Substitutions in a minibinder against a Microbacterium DUF2188 protein

The binder covers a surface of the DUF2188 domain-containing protein from Microbacterium where a helix lies beside several strands, presenting hydrophobic side chains with charged ones nearby. The binder is a helical protein of 88 residues.

Target sequence: MRHPYEVTAFVERGWWLVHAVDVGAQVRVSTLAEVESAARELYARRLGMKLADVAVTIQVYRSTPAAVIRARWIGRVRR

Starting binder: MSPEEEREELRRTLLRLVDTFKAVVRESDMSEEERRRFMRLLDQTRELVVEKNNLHNAAIYIIYINVQLFKNYPETLERELRKFYASQ

The two are predicted to dock like this:
């Protein structure tokens, strides 16, 4: 089974910032609908893979990275 | 709270999270290759905070590492995060 690459996306100043941390790459897209295809293209380009061979799992945050850390942070309900 | 105070709180939080996640990595049953990968990412996160003063990217790294640790080592992550939040 092919292991999907992890991707995070954040809202930043009116667009979506998409991060492929493992390959040190990022891209901005104007709509949420563009995030998955942009993420797959990032990994395909950086790893030299065919786009069809790239699977991603995307975690979408409707806030800035700082806000994520302060509020709904780190995948846990705050006590 | 002023923007400067918020920034310093974030810096402190990020550095404490680096230490917390290093504990998760040490305590988890993972391969040595995976352990080296996470430690490299955590060292890069610390460098972003301390040497480069880039809290934005450091936060992005922390969130990414959290996603990875939560997926594969959720019990160890939960235990260490409980300690982290108890101390705030």
């Amino acid at each position: 089974m092919r292991h999907p690459y992890e991707v995070t996306a954040f809202v930043e100043r009116g667009w979506w910032l998409v991060h492929a941390v493992d390959v040190g790459a990022q891209v901005r897209v104007s709509t949420l609908a563009e995030v998955e295809s942009a993420a797959r293209e990032l990994y395909a380009r950086r790893l030299g893979m065919k786009l069809a061979d790239v699977a991603v799992t995307i975690q979408v945050y409707r806030s800035t990275p700082a806000a994520v850390i302060r509020a709904r942070w780190i995948g846990r309900v705050r006590r | 709270m002023s923007p400067e105070e918020e920034r310093e709180e974030l810096r402190r939080t990020l550095l404490r999270l680096v230490d917390t996640f290093k504990a998760v990595v040490r305590e988890s049953d993972m391969s040595e290759e995976e352990r080296r990968r996470f430690m490299r990412l955590l060292d890069q996160t610390r460098e972003l905070v301390v040497e480069k003063n880039n809290l934005h990217n450091a936060a992005i790294y922390i969130i990414y590492i959290n996603v990875q640790l939560f997926k594969n080592y959720p019990e160890t992550l939960e235990r260490e995060l409980r300690k982290f939040y108890a101390s705030q």

At the start, the binder's third helix makes most of the contacts, reaching P65, V68 and I69 on the target's helix and E6, F10, H19 and V21 on its strands. Each mutant is built on the best design so far, called the parent, and compared with it. All structures and outcomes here are computed, and none comes from an assay.

Mutant 1. Y85R replaces a tyrosine in the binder's fourth helix that only grazes target I74. The mutant is predicted to associate more readily than the parent and takes its place. The arginine merely brushes target R72 and W73, but the surroundings shift: target I74 leaves binder F21, N66 and L81 for E9 and T13, and binder L14 reaches target I69. The gain may come from this rearrangement more than from any contact of the arginine itself.

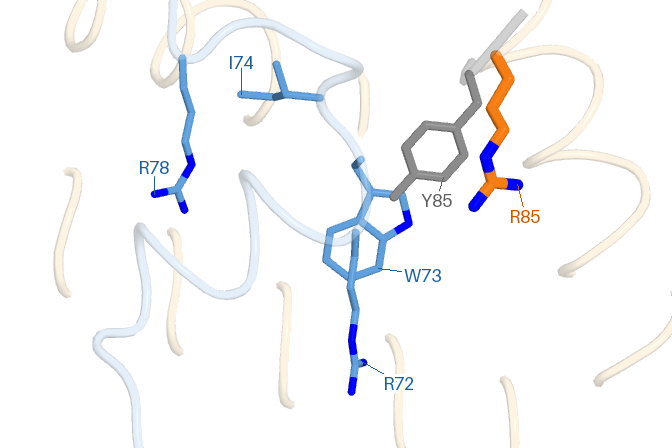
Y85R near target R72, W73, I74 and R78, with the old side chain in gray, the new one in orange and target residues in blue. Here and below, any dashes link polar atoms that lie close in one sampled model; the text follows the consensus of the predictions, so the two can differ.

Mutant 2. N66Y changes a third-helix asparagine that rests against target W73. The prediction is essentially no effect on binding, so the parent stays. The tyrosine keeps that contact and hydrogen-bonds to target R72, while binder I62 loses touch with W73. The gain and loss may cancel.

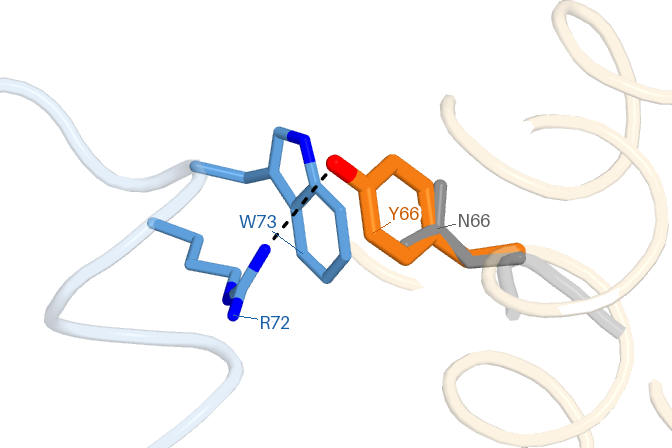
N66Y beside target R72 and W73.

Mutant 3. A59S adds a hydroxyl to a third-helix alanine lying against target P65 and I69. The modelled interface is about as good as the parent's, and the substitution is not kept. Serine touches the same residues, apparently being small enough to fit the same space.

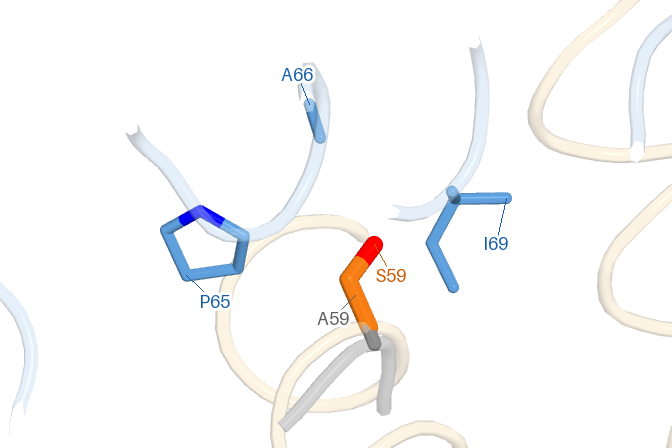
A59S facing target P65, A66 and I69.

Mutant 4. R40Y+A59Q alters that alanine again, along with a second-helix arginine that scarcely reaches target D22. Carrying both, the binder is expected to be weaker than the parent. Y40 finds no lasting partner, and Q59 keeps target I69 but loses P65. Binder L10 and L14 also come off I69. Glutamine may be too long for this spot, although the two substitutions cannot be judged separately.

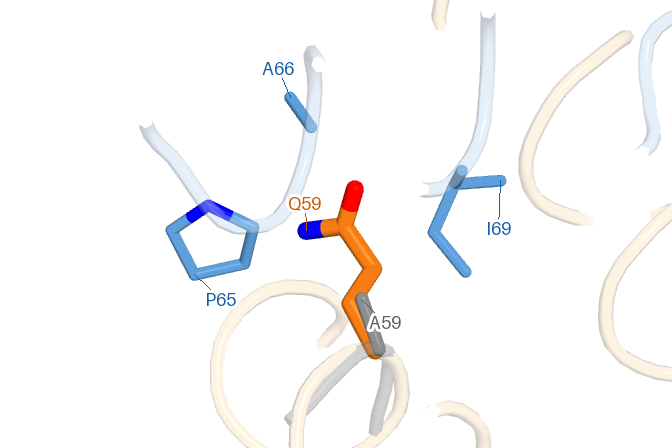
A59Q, one substitution of the pair, with target P65, A66 and I69.

Mutant 5. F84L removes a fourth-helix aromatic ring that lies on target W73. The mutant is predicted to associate about as readily as the parent, which is retained. Leucine makes no stable target contact, and binder Q88 loses its hydrogen bond to the W73 backbone. These peripheral contacts seem to contribute little.

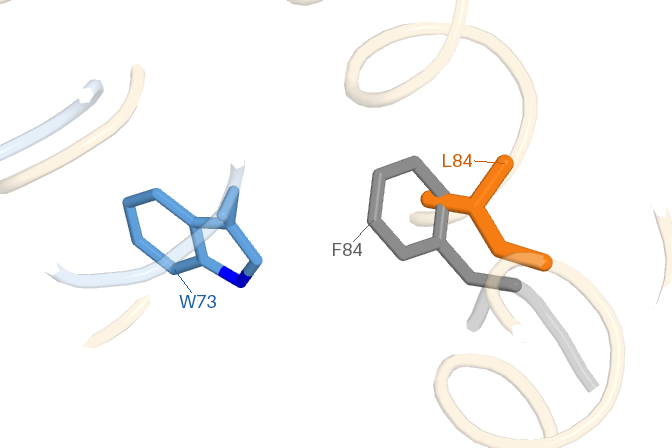
F84L next to target W73.

Mutant 6. Y61W enlarges a third-helix tyrosine that sits against target V21. The computed effect is reduced binding. Tryptophan settles on target H19 instead, while binder Y64 slips off target T8 and D22, and binder Q68 off target E6. The larger ring plausibly disturbs how the helix lies across the strands.

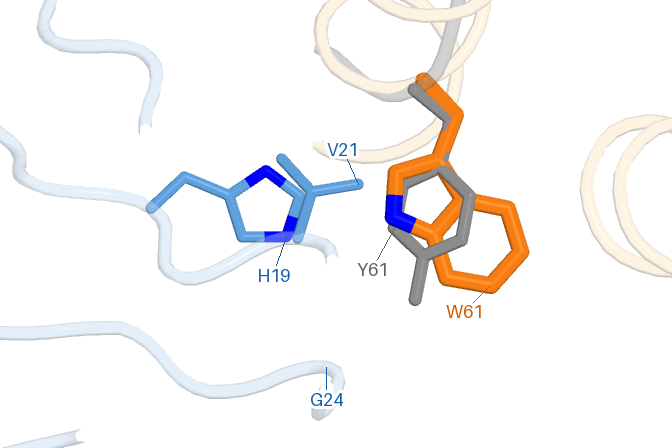
Y61W with target H19, V21 and G24.

Mutant 7. H56R replaces a third-helix histidine that contacts target P65. The modelled interface is better than the parent's, and this mutant becomes the parent. Arginine lies against target E12 and forms a salt bridge with it. Its length and positive charge likely let it use an acidic partner that histidine did not engage.

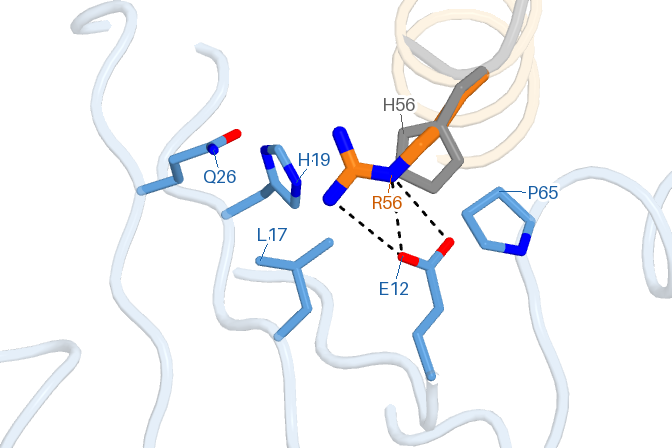
H56R among target E12, L17, H19, Q26 and P65.

Mutant 8. I60Y changes a third-helix isoleucine nestled among target F10, H19 and P65. With it, the binder is predicted to be much weaker than the parent. Tyrosine keeps those partners, adds target L17 and hydrogen-bonds to target E12, while binder R56 comes near the like-charged target R28. The extra contacts do not explain the loss, but the bulky ring may strain the fit or interfere with the pairing of R56 and E12.

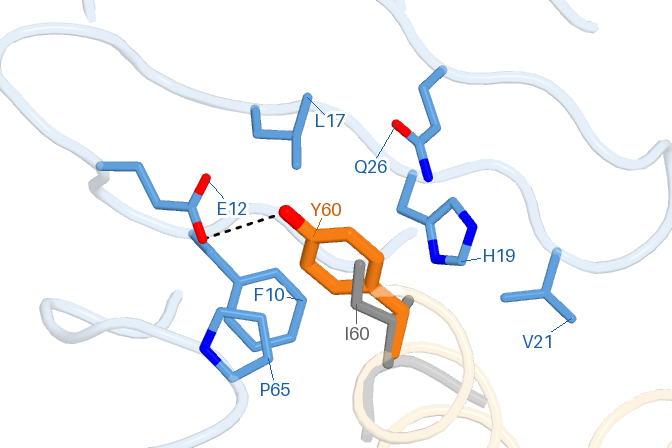
I60Y amid target F10, E12, L17, H19, V21, Q26 and P65.

Mutant 9. A59L puts a larger hydrophobic side chain where the binder's alanine meets target P65 and I69. The mutant is predicted to associate far less readily than the parent. Leucine keeps both partners and adds target A66, but binder L14 loses target I69 and binder Y64 loses target D22. Since serine is tolerated, bulk is the likely problem, wedging the binder out of position.

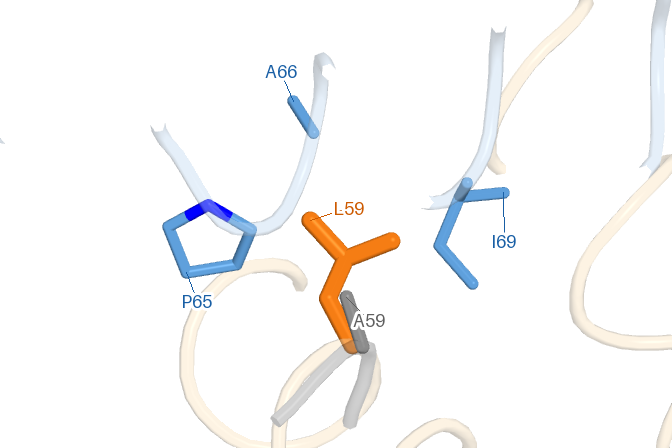
A59L against target P65, A66 and I69.

Mutant 10. Y61M exchanges the binder's tyrosine on target V21 for a flexible, nonaromatic side chain. The prediction is weaker binding. Methionine holds no consistent target contact, and binder Y64 no longer lies against target D22. Hydrophobicity alone seems unable to replace the tyrosine's shape.

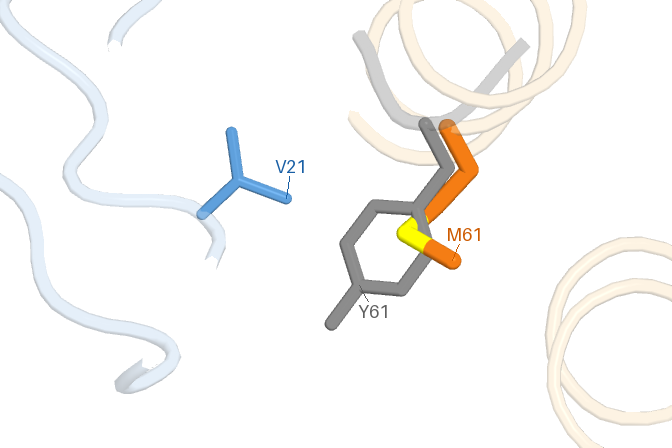
Y61M near target V21.

Mutant 11. L14M changes a first-helix leucine that leans on target I69. The modelled interface is worse than the parent's. Methionine only skims I69, and binder E6 loses a backbone hydrogen bond with target R70, which binder L10 now touches. Branched leucine probably fits against the isoleucine more snugly.

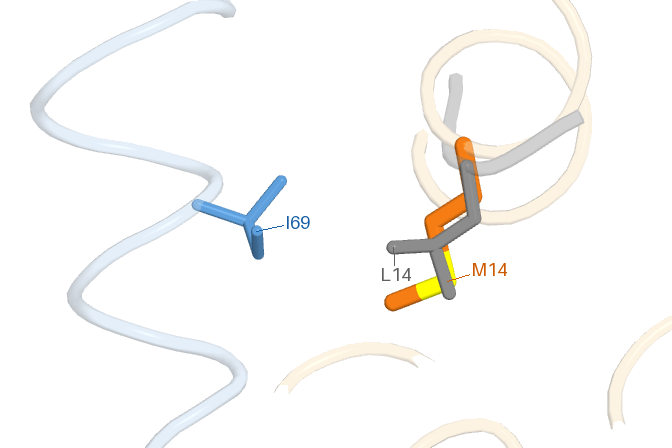
L14M beside target I69.

Mutant 12. Q68N shortens a third-helix glutamine that touches target E6. Carrying it, the binder is expected to be no different from the parent, which stays. Asparagine keeps the contact, suggesting that either amide length serves.

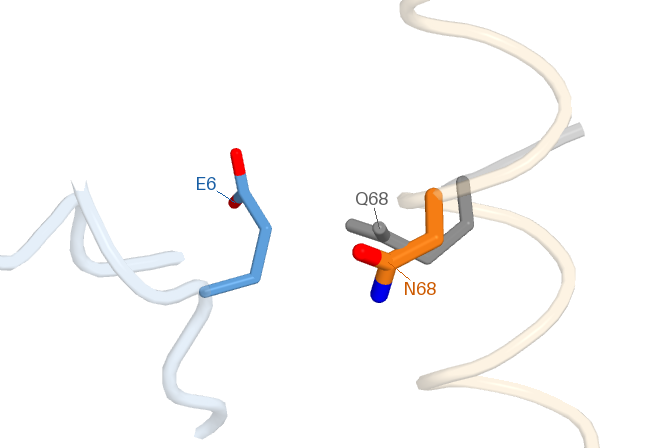
Q68N beside target E6.

Mutant 13. L10D places a negative charge at a first-helix leucine that contacts target I69. The mutant is predicted to associate about as readily as the parent and is not adopted. Aspartate forms a salt bridge with target R70, but the I69 contact goes, as does binder E6's backbone hydrogen bond with R70. This looks like an even trade.

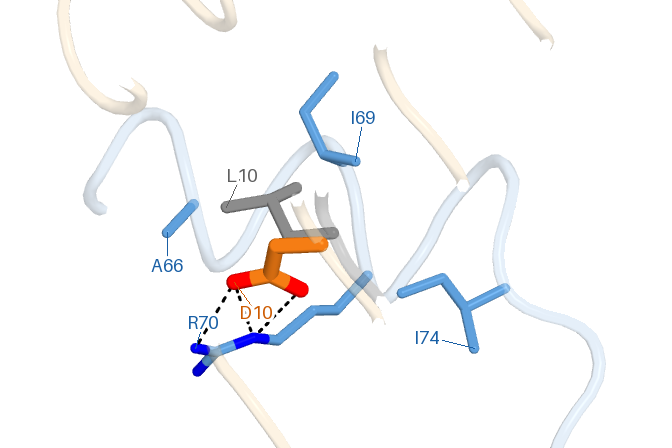
L10D with target A66, I69, R70 and I74.

Mutant 14. Y61L+F84L replaces two binder rings, which lie on target V21 and W73 respectively. The computed effect is a drop in binding. Neither leucine keeps a stable target contact, and binder I62 and Y64 come off target W73 and D22. F84L alone is neutral in an earlier parent, and the other replacements of Y61 are unfavorable, so Y61L is the likelier cause.

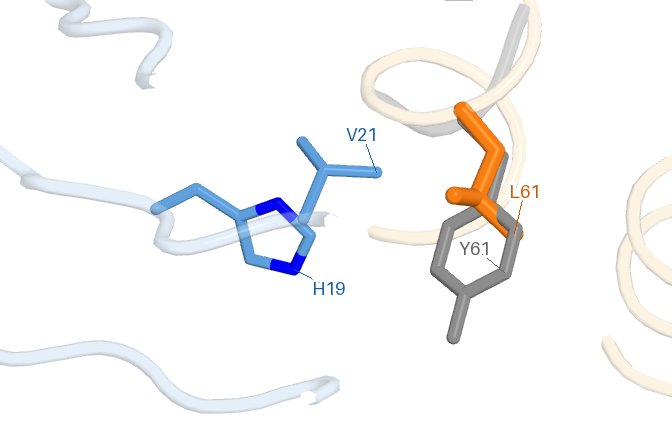
Y61L, one substitution of the pair, near target H19 and V21.

Mutant 15. A59S+Y64G combines serine at the position facing target P65 and I69 with removal of a third-helix tyrosine. That tyrosine touches target E6, T8, V21 and D22, and hydrogen-bonds to D22. The modelled interface is better than the parent's, and both substitutions are carried forward. Serine keeps the alanine's partners, while glycine hardly reaches V21. Binder T13, I60 and V67 gain target W73, L17 and E6 respectively, though I60 loses target F10 and binder R37 loses its salt bridge to D22. Removing the ring may let the helix settle differently. A59S alone is neutral in an earlier parent, which points toward Y64G, but the glycine is not tested by itself.

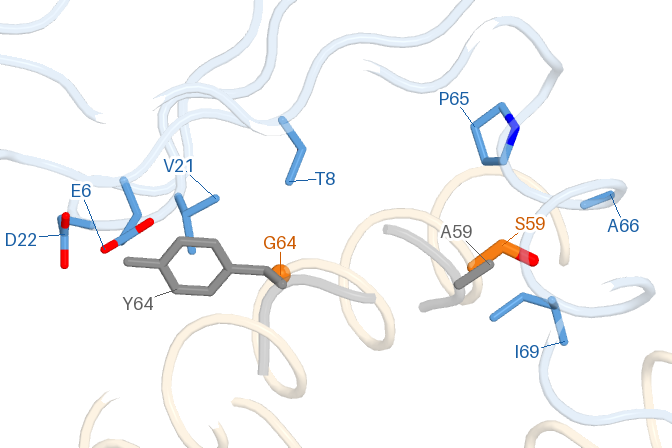
A59S+Y64G with target E6, T8, V21, D22, P65, A66 and I69.

Mutant 16. E9K+I62K introduces lysines at a first-helix glutamate touching target I74 and a third-helix isoleucine touching target I69. With both, the binder is predicted to be far weaker than the parent. No reliable bound arrangement emerges, so new contacts cannot be assigned. Burying a charge against I69 could be costly, as could adding positive charge near the target's arginine-rich helix, but neither substitution is isolated.

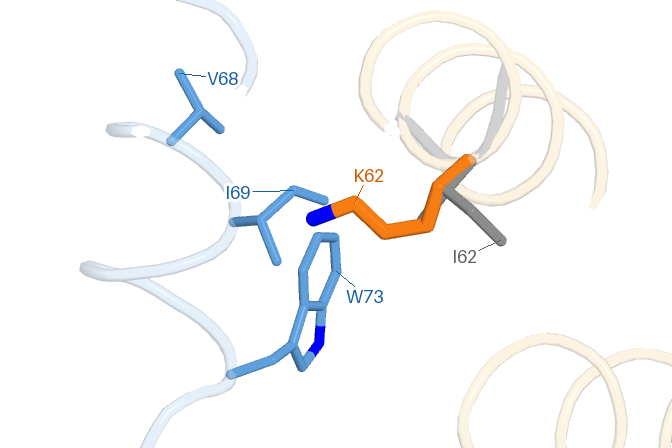
I62K, from the mutant overlaid on the parent's pose, with target V68, I69 and W73.

Mutant 17. R56F replaces the binder arginine that pairs with target E12 and lies close to target R28. The mutant is predicted to associate less readily than the parent. Phenylalanine contacts target E12, L17 and P65 and removes the like-charge encounter, but it cannot form the salt bridge. Arginine's advantage over both histidine and phenylalanine suggests that the charge pair is what counts.

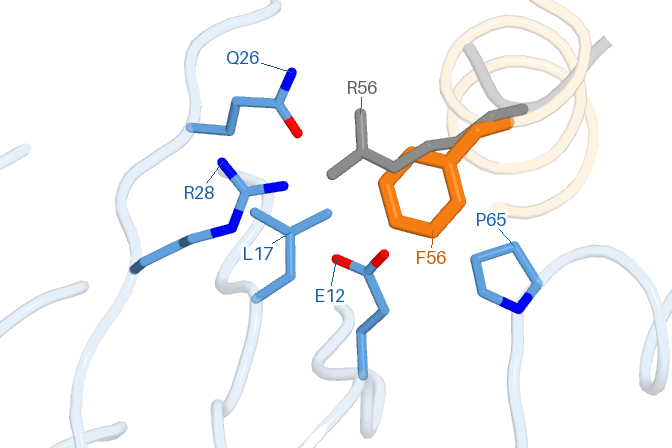
R56F among target E12, L17, Q26, R28 and P65.

Mutant 18. F84Y adds a hydroxyl to the binder ring resting on target W73. The prediction is no real change in binding, and the parent stands. Tyrosine keeps the contact and hydrogen-bonds to the W73 backbone. With leucine also tolerated, this position appears undemanding.

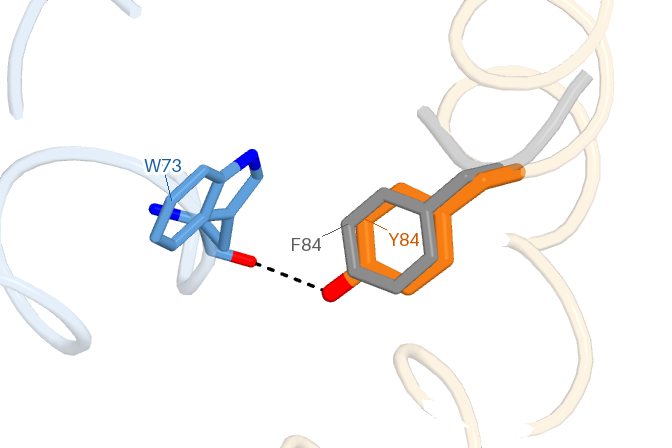
F84Y next to target W73.

Mutant 19. S59L enlarges the binder's serine facing target P65 and I69. The modelled interface is worse than the parent's. Leucine again adds target A66, while binder L14 and I62 lose target I69 and binder T13 loses target W73. As before, extra bulk here seems to push neighbors off the target's helix.

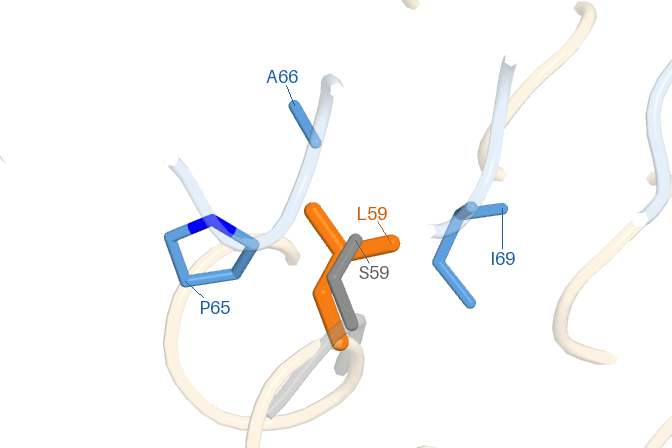
S59L against target P65, A66 and I69.

The best design overall is mutant 15, which carries H56R+A59S+Y64G+Y85R. It is predicted to bind far better than the starting binder, and its interface is modelled with confidence.

Final binder: MSPEEEREELRRTLLRLVDTFKAVVRESDMSEEERRRFMRLLDQTRELVVEKNNLRNASIYIIGINVQLFKNYPETLERELRKFRASQ

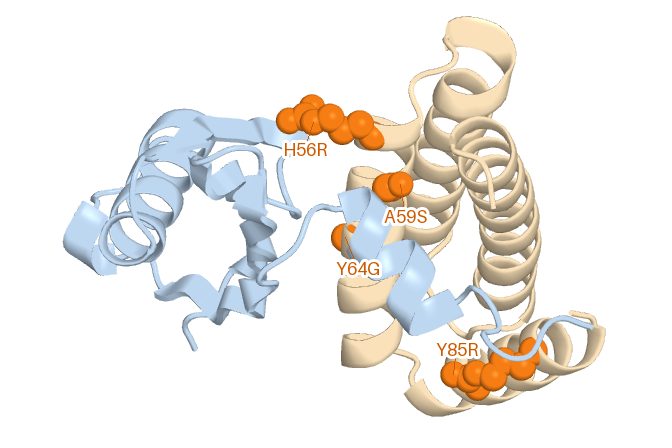
The whole final complex, with the target in pale blue, the binder in pale orange and the side chains that differ from the start as orange spheres.

Against this target, the predictions favor a closely fitting, largely hydrophobic center. Binder I60 lies on target L17, H19 and P65, while L14, I62 and I63 gather around target I69. I63, which is never varied, also reaches target F10, Y61, P65 and V68. Position 59 needs a small side chain, alanine or serine. Position 61 does best with tyrosine, although it has no clear target contact in the final model.

Around that center, the predictions favor arginine at binder position 56 to pair with target E12, while the untested binder K71 pairs with target E6. Arginine at 85 and glycine at 64, the latter alongside S59, seem to help indirectly by changing how the binder sits. Positions 10, 66, 68 and 84 tolerate the alternatives tried.

The changes to avoid, by these predictions, are bulk at 59 or 60, replacing Y61, methionine at 14, losing the charge at 56, and lysines at 9 and 62 together. An added hydrogen bond or hydrophobic contact is no guarantee of improvement, so judge each substitution by what happens to the fit of the whole interface.